Side-chain swaps in a minibinder against a restriction modification specificity protein

The target, a type I restriction modification DNA specificity domain-containing protein from Eubacteriales, has the sequence: MIRKLKEIAEIRFCLAQRVISNQKYKVLTPIKLLENNVIDGFVYDDRIRANDDTKVCNGDIIVKRISPAFVNYIDKIENNIYASGNLIIISAISVEPKYLAYILNNEIPKITQSLSGAKIPAIGRSDLEEIQIPILPIEKQRAIGDLWQKSIEVYKLKRRLDELELVKTKNLLSKAINGGK

The starting design, a 93-residue minibinder, has the sequence: DNEELAEVILARLERLMFFFYVLELFADDDDDDDDDDDDESEEIRKFLKERFEDIKELYDEVKDNKEDMTYEEIERFQKEVSPFVDELQEFLS

Predicted starting complex, target first:
């Protein structure tokens, strides 16, 4: 069975409408959002609309809509984090959220390829709403979603180990040069 | 530092467990074919279940000992993971 994304999930565009507030909020911005479920911090901003339409919660999917576009799954996030403009929040309703994140990871690059005629291609609402999602039995959805998220975790751990080994080599060479005085 | 290497082994084993489980779930779809006296399908499901359990046993051993593992033990466990990866690649080819 196939469903459109709009039928099985809530799609929230975080408008870049500036609303001055007496209070600064923690904001997830595109600059801090990195591929493979990485968030590199938050920005305090008093010019964001902090409400239910922009609130980021556990289980949400975040789409960076300006190229290079990508899809992150939010497994756990602290309370009261809000998304800035150019981010899209997708909340699964009748589909397993990790499974949906996997499907969207496959579909989002296809959308940006079809937008290649623009200087700065950006994903719009109709682009997302028309995405077709295969609805598998729930146990298969959970299994696929879990495998995808674990695969991302393994990728990140291996990359971290490679980075540490490079630093170790760099330090050993530096020590050899300085100790050889 | 040995504990970090043990955590990588645990993550790799867990991914393999998930992978064999996914394969088992999709292997069950073949049970509803028009001709269901296919012993080859049953052998495939048995193989997938046995590998899941073998990997889980190794996972539990590493998890229980990760804080006390020597480098030599870590190398042994890394070598024990490779046959499961090789089998998975062959199964998928």
């Amino acid at each position: 069975m196939i469903r459109k994304l709009k039928e099985i999930a809530e799609i929230r565009f975080c408008l870049a409408q500036r609303v001055i507030s007496n209070q600064k909020y923690k904001v997830l911005t595109p600059i801090k959002l990195l591929e493979n479920n990485v968030i590199d911090g938050f920005v305090y901003d008093d010019r964001i609309r902090a409400n239910d339409d922009t609130k980021v919660c556990n289980g949400d999917i975040i789409v960076k809509r300006i190229s290079p576009a990508f899809v992150n799954y939010i497994d756990k996030i602290e309370n009261n984090i809000y998304a800035s403009g150019n981010l899209i929040i997708i909340s699964a309703i009748s589909v397993e959220p990790k499974y949906l994140a996997y499907i969207l990871n496959n579909e989002i690059p296809k959308i940006t390829q079809s937008l290649s005629g623009a200087k700065i291609p950006a994903i719009g609402r109709s682009d997302l709403e028309e995405i077709q999602i295969p609805i598998l039995p729930i146990e298969k959805q959970r299994a696929i979603g879990d495998l995808w998220q674990k695969s991302i975790e393994v990728y990140k751990l291996k990359r971290r180990l490679d980075e540490l080994e490079l630093v170790k080599t760099k330090n050993l060479l530096s020590k050899a040069i300085n100790g050889g005085k | 530092d040995n504990e970090e290497l043990a955590e990588v082994i645990l993550a790799r084993l867990e991914r393999l467990m998930f992978f064999f489980y996914v394969l088992e779930l999709f292997a069950d779809d073949d049970d509803d074919d028009d001709d269901d006296d296919d012993d080859e399908s049953e052998e495939i499901r048995k193989f997938l279940k046995e590998r899941f359990e073998d990997i889980k046993e190794l996972y539990d051993e590493v998890k229980d000992n990760k804080e006390d593992m020597t480098y030599e033990e870590i190398e042994r466990f890394q070598k024990e993971v490779s046959p499961f990866v090789d089998e998975l690649q062959e199964f998928l080819s």

The site is a helical stretch of the target from Glu139 to Leu164, where nonpolar residues such as Leu147, Val154 and Leu161 lie among lysines and an arginine. The binder lays its first helix along it. All structures and binding outcomes here come from computation, and none has been measured. Each variant is compared with the baseline, the best design up to that point.

For E4N+L25F+F26I, predicted binding suffers. In the starting design, binder Glu4 forms a salt bridge with target Arg160, while Leu25 rests against target Lys140 and Phe26 against Lys140 and Ile144. The swaps remove a charge at one end of the helix and reshape the nonpolar surface at the other. The variant cannot be placed on the target with confidence, so its contacts cannot be read and no single swap can be blamed. The baseline stays.

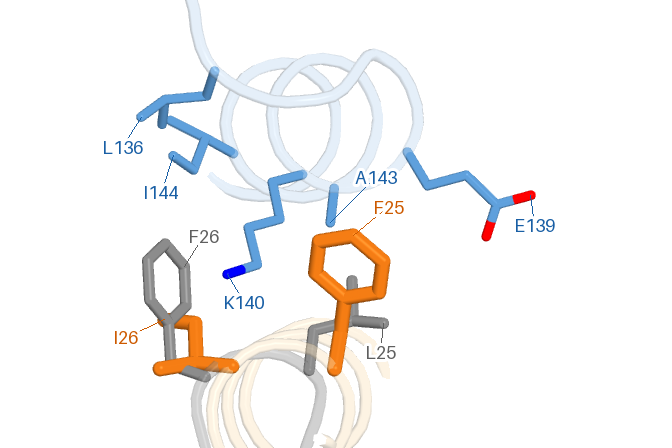
F26I and L25F are overlaid on the earlier design's pose near target Lys140, Ala143 and Ile144, with old side chains in gray, new ones in orange and target residues in blue. Throughout, dashed lines are the polar contacts of just the one model drawn; a bond that most other predictions lack is treated as absent in the text.

With R15E+F18L in place, the binder is predicted to hold the target more tightly. Binder Glu15 lies against target Lys150, Ser151 and Val154, as the arginine did, and adds a hydrogen bond to Ser151. An acid plausibly suits the neighborhood of Lys150 better than another positive charge. Binder Leu18 keeps the phenylalanine's contacts with target Asp146, Leu147 and Lys150, so a ring is not needed to reach them. The two contributions cannot be separated, and both swaps enter the baseline.

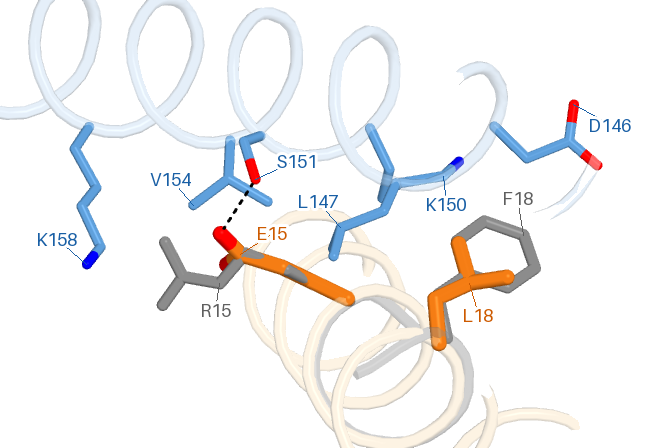
R15E and F18L are shown with target Asp146, Leu147, Lys150, Ser151 and Val154.

The modelled outcome of E4P+V8Y+F19L is a gain in binding. Binder position 4 trades its salt bridge for proline packing against target Leu164, and proline is usually tolerated in a helix's first turn. Binder Val8 reached only target Leu161, whereas the larger Tyr8 also covers Leu157 and Lys158. Leu19 keeps the old contact with target Leu147. Meanwhile, binder Arg12 no longer sits against the like-charged target Lys158. Broader packing and less repulsion could both contribute, and all three swaps are carried forward.

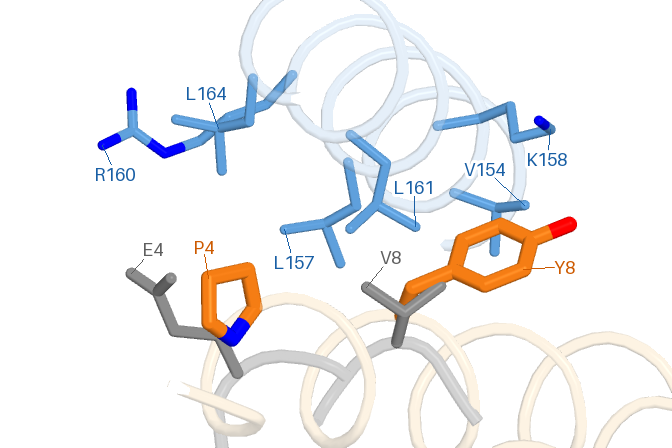
V8Y and E4P are shown with target Leu157, Lys158, Arg160, Leu161 and Leu164.

For E53N+Y59R, computed binding is essentially unaffected. Both positions belong to the binder's second helix and make no lasting contact with the target before or after. Neither swap is kept.

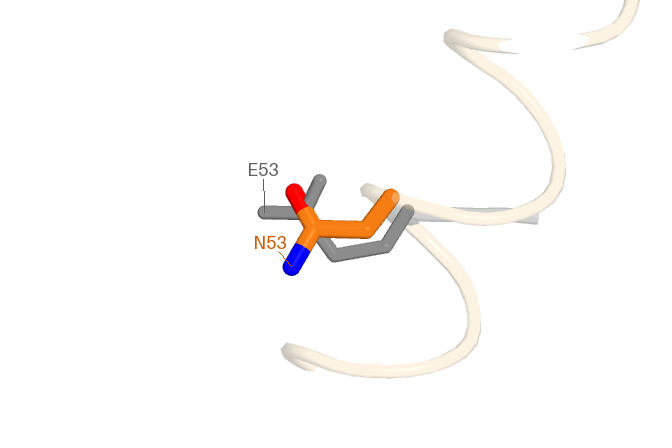
E53N is shown, with no target residue near enough to draw.

Carrying D28R+K56E, the binder is expected to bind much as before. Binder Asp28, late in the first helix, has no stable partner on the target, but the longer, positive Arg28 forms a salt bridge with target Glu139. Position 56, in the second helix, stays off the interface. A bridge at the edge of a site may be worth little because water competes for both charges. The baseline is unchanged.

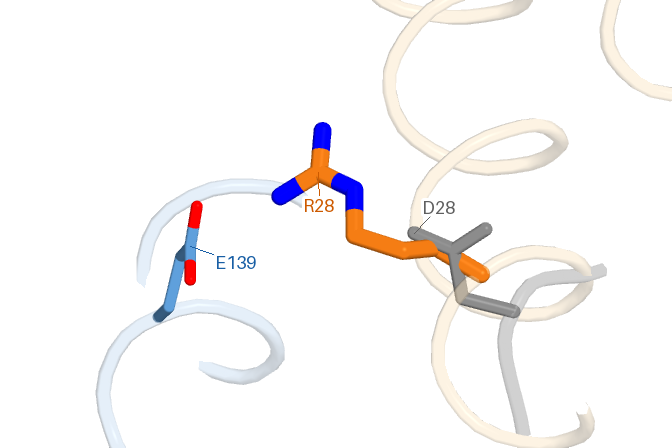
D28R is shown with target Glu139.

The predicted outcome of D28R+D34G is no real change in binding. This time binder Arg28 finds no steady partner, which suggests that its bridge is easily lost. Loop position 34 is off the interface as either residue, and an added contact between binder Tyr8 and target Val154 brings no evident benefit. The variant is set aside.

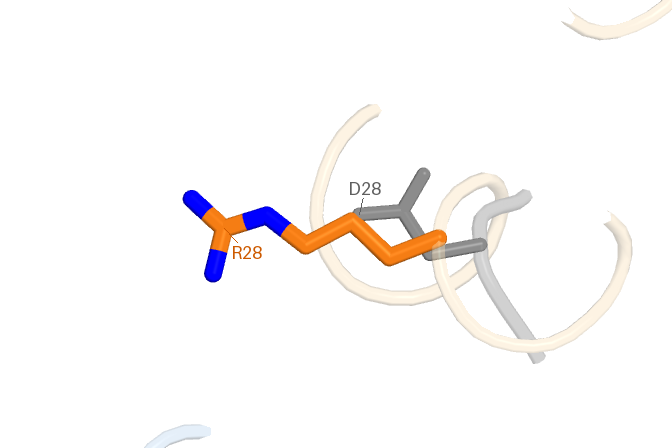
D28R is shown without any target residue in drawing range.

With D28R+D36M+E43A, modelled binding again holds level. Binder Arg28 pairs with target Glu139, while loop position 36 and second-helix position 43 lose their acids without gaining contacts. The baseline stands.

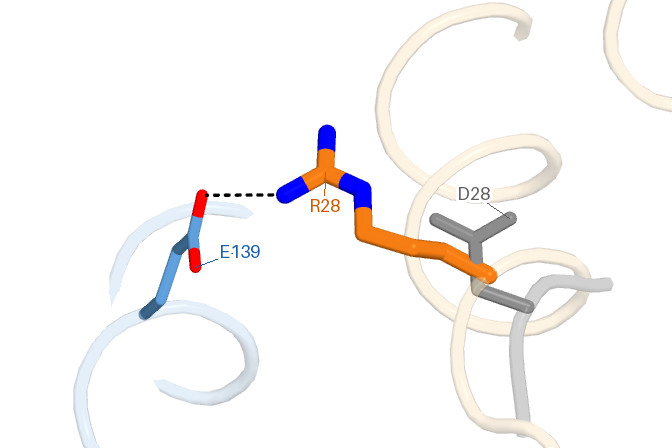
D28R is shown beside target Glu139.

Once L5G+A11G+E15Q is introduced, the binder is predicted to bind more loosely. Binder Leu5 packs against target Leu161, which glycine only grazes. Binder Ala11 lightly brushes target Lys150, Glu153, Val154 and Leu157, and Gly11 keeps only the faint contacts with Lys150 and Val154. Gln15 preserves the glutamate's packing and its hydrogen bond to target Ser151, but lacks the charge. Thinner packing, glycine's tendency to destabilize helices and the lost charge are all possible causes. Binder Tyr8 reaches target Val154, but the variant is dropped.

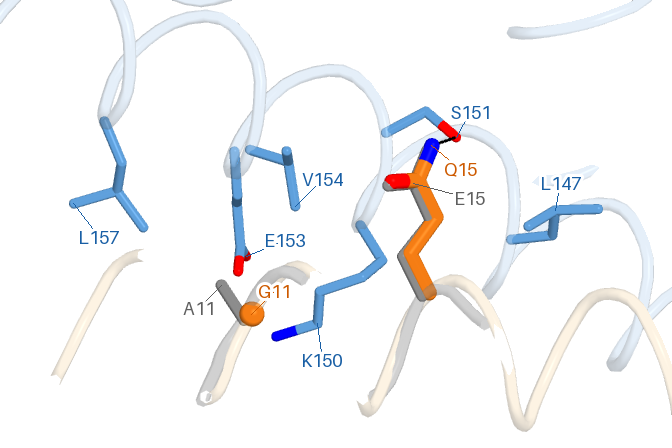
E15Q and A11G are shown with target Lys150, Ser151, Glu153, Val154 and Leu157.

The computed outcome of L5K+L88A is binding close to the baseline's. Binder Lys5 still packs against target Leu161, presumably because its hydrocarbon stem can stand in for leucine in a way glycine cannot. Position 88, in the third helix, has no steady contact either way, and binder Tyr8 again touches target Val154. Neither swap is retained.

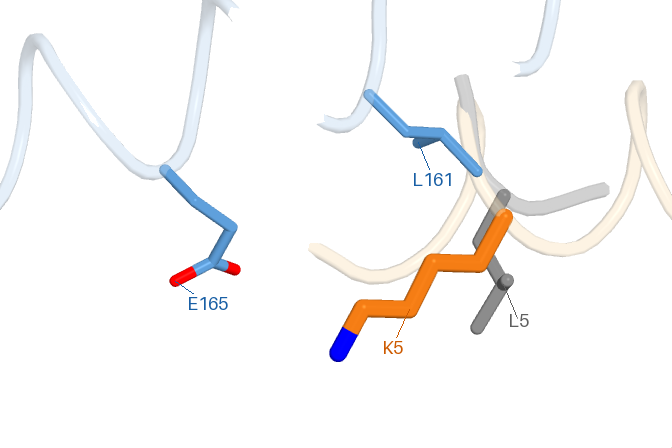
L5K is shown with target Leu161 and Glu165.

For D28R+D30A+E80Q, predicted binding scarcely moves. The bridge from binder Arg28 to target Glu139 returns, while loop position 30 and third-helix position 80 remain clear of the target. The baseline is kept.

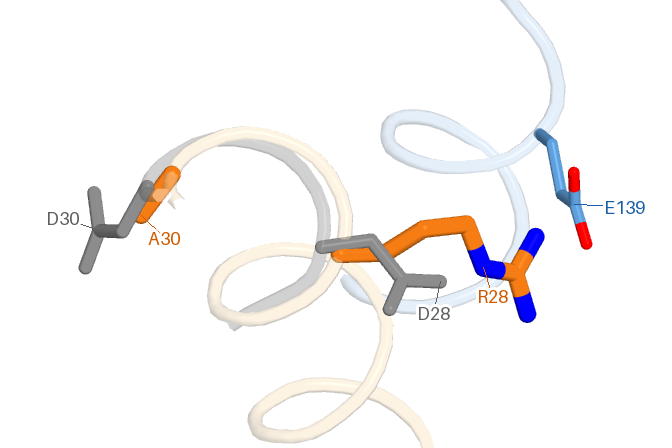
D28R and D30A are shown with target Glu139.

With E14D+E15I+L25I, the binder is expected to hold the target more weakly. Binder Asp14 keeps the glutamate's packing and salt bridge with target Lys150, and Ile25 keeps the leucine's contacts with target Glu139 and Lys140. Ile15 still lies against target Lys150, Ser151 and Val154, but cannot hydrogen bond to the serine. That missing polar group is the most visible explanation, although aspartate and isoleucine are also poorer helix formers than the residues they replace. The swaps are discarded.

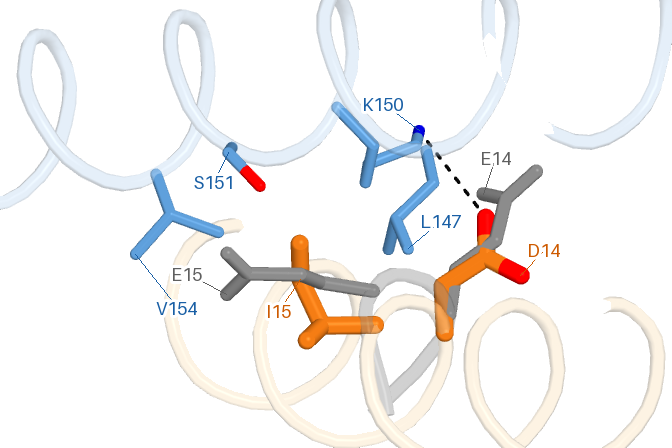
E15I and E14D are shown with target Leu147, Lys150, Ser151 and Val154.

The modelled outcome of E7D+E15V is a loss of binding. Binder Glu7 packs against target Leu157, which the shorter aspartate hardly reaches. Val15 keeps target Lys150 but loses Ser151, including the hydrogen bond, and Val154. Binder Tyr8 and Arg12 pick up Val154, while Val22 loses target Leu147. Both new side chains appear too short for their places, and the baseline remains.

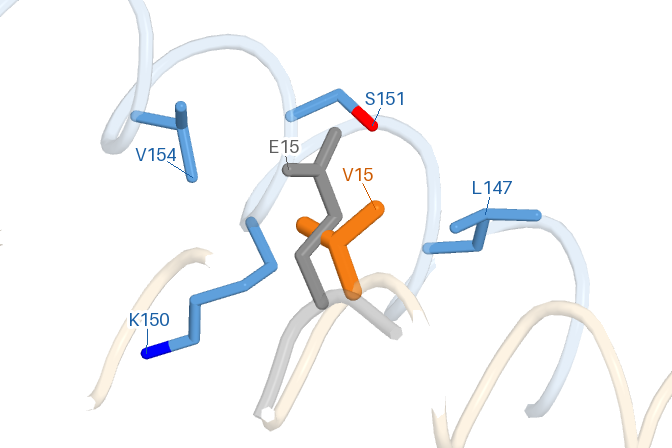
E15V is shown with target Leu147, Lys150, Ser151 and Val154.

For L18A+I44R+F52Y, computed binding declines. Binder Leu18 spans target Asp146, Leu147 and Lys150, but alanine retains only Leu147, probably leaving a gap in the interface. Positions 44 and 52, in the second helix, have no steady target contact in either form, though swaps there could disturb the binder's own fold. None is kept.

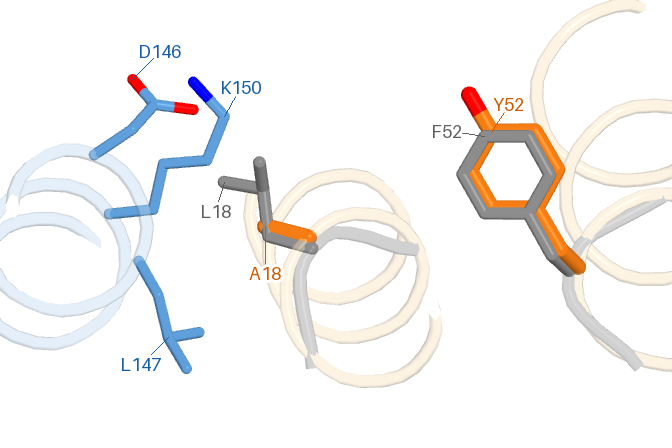
L18A and F52Y are shown, along with target Asp146, Leu147 and Lys150.

Given D1S+E73Q, the binder is predicted to bind more tightly. Each swap removes an acid, at the binder's N terminus and in its third helix, but neither position steadily touches the target before or after. Binder Arg12 gains packing against target Val154, as it also did in the weaker E7D+E15V variant, so the contacts do not really explain the result. Both swaps join the baseline.

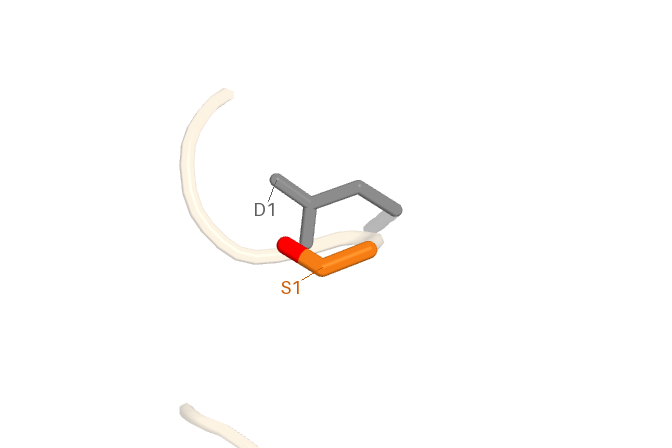
D1S is shown, with no target residue close enough to appear.

The expected outcome of Y21K+D28R is no appreciable change in binding. Binder Tyr21 rests on target Ala143, which lysine only skims. Binder Arg28 bridges to target Glu139, and Asp29 adds packing against target Lys140. These changes may cancel, or each may simply be small. The baseline is left as it is.

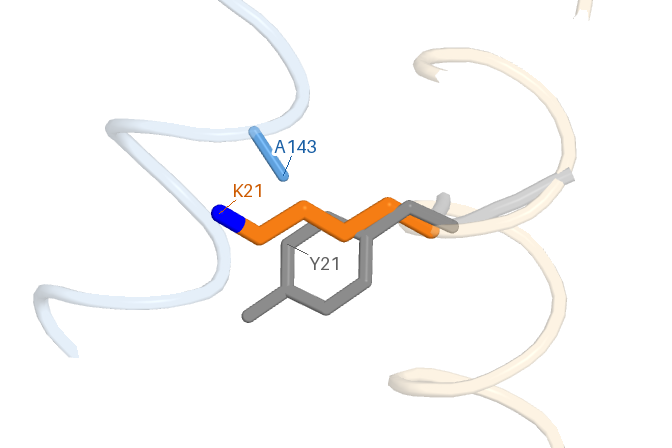
Y21K is shown with target Ala143.

The best design overall carries D1S+E4P+V8Y+R15E+F18L+F19L+E73Q. It has a confidently modelled interface and far better predicted binding than the start.

Its sequence is: SNEPLAEYILARLEELMLLFYVLELFADDDDDDDDDDDDESEEIRKFLKERFEDIKELYDEVKDNKEDMTYEQIERFQKEVSPFVDELQEFLS

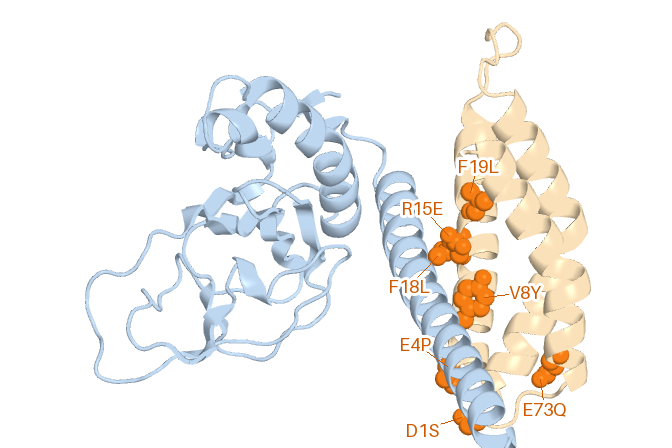
The final complex is shown with the target in pale blue, the binder in pale orange and the side chains that differ from the start as orange spheres.

For this target, the predictions favor one binder helix that combines continuous packing with acids facing the lysines. At its beginning, Pro4 meets target Arg160 and Leu164, position 5 offers a hydrocarbon stretch to Leu161, Glu7 reaches Leu157, and a large side chain such as Tyr8 covers Leu157, Lys158 and Leu161. In the middle, binder Glu14 pairs with target Lys150, and position 15 does best with glutamate, which hydrogen bonds to Ser151. Leucines at binder positions 18 and 19 suffice to cover target Leu147. Farther along, binder Val22, Leu25 and Phe26 cover the patch around target Lys140, Ala143 and Ile144, with Asp29 forming a salt bridge to Lys140.

The predictions disfavor variants with glycines in this helix, shortened side chains at positions 7 and 18, nonpolar residues at 15, or Phe25 with Ile26, although each was tested only alongside other swaps. An extra salt bridge to target Glu139 brings no predicted gain.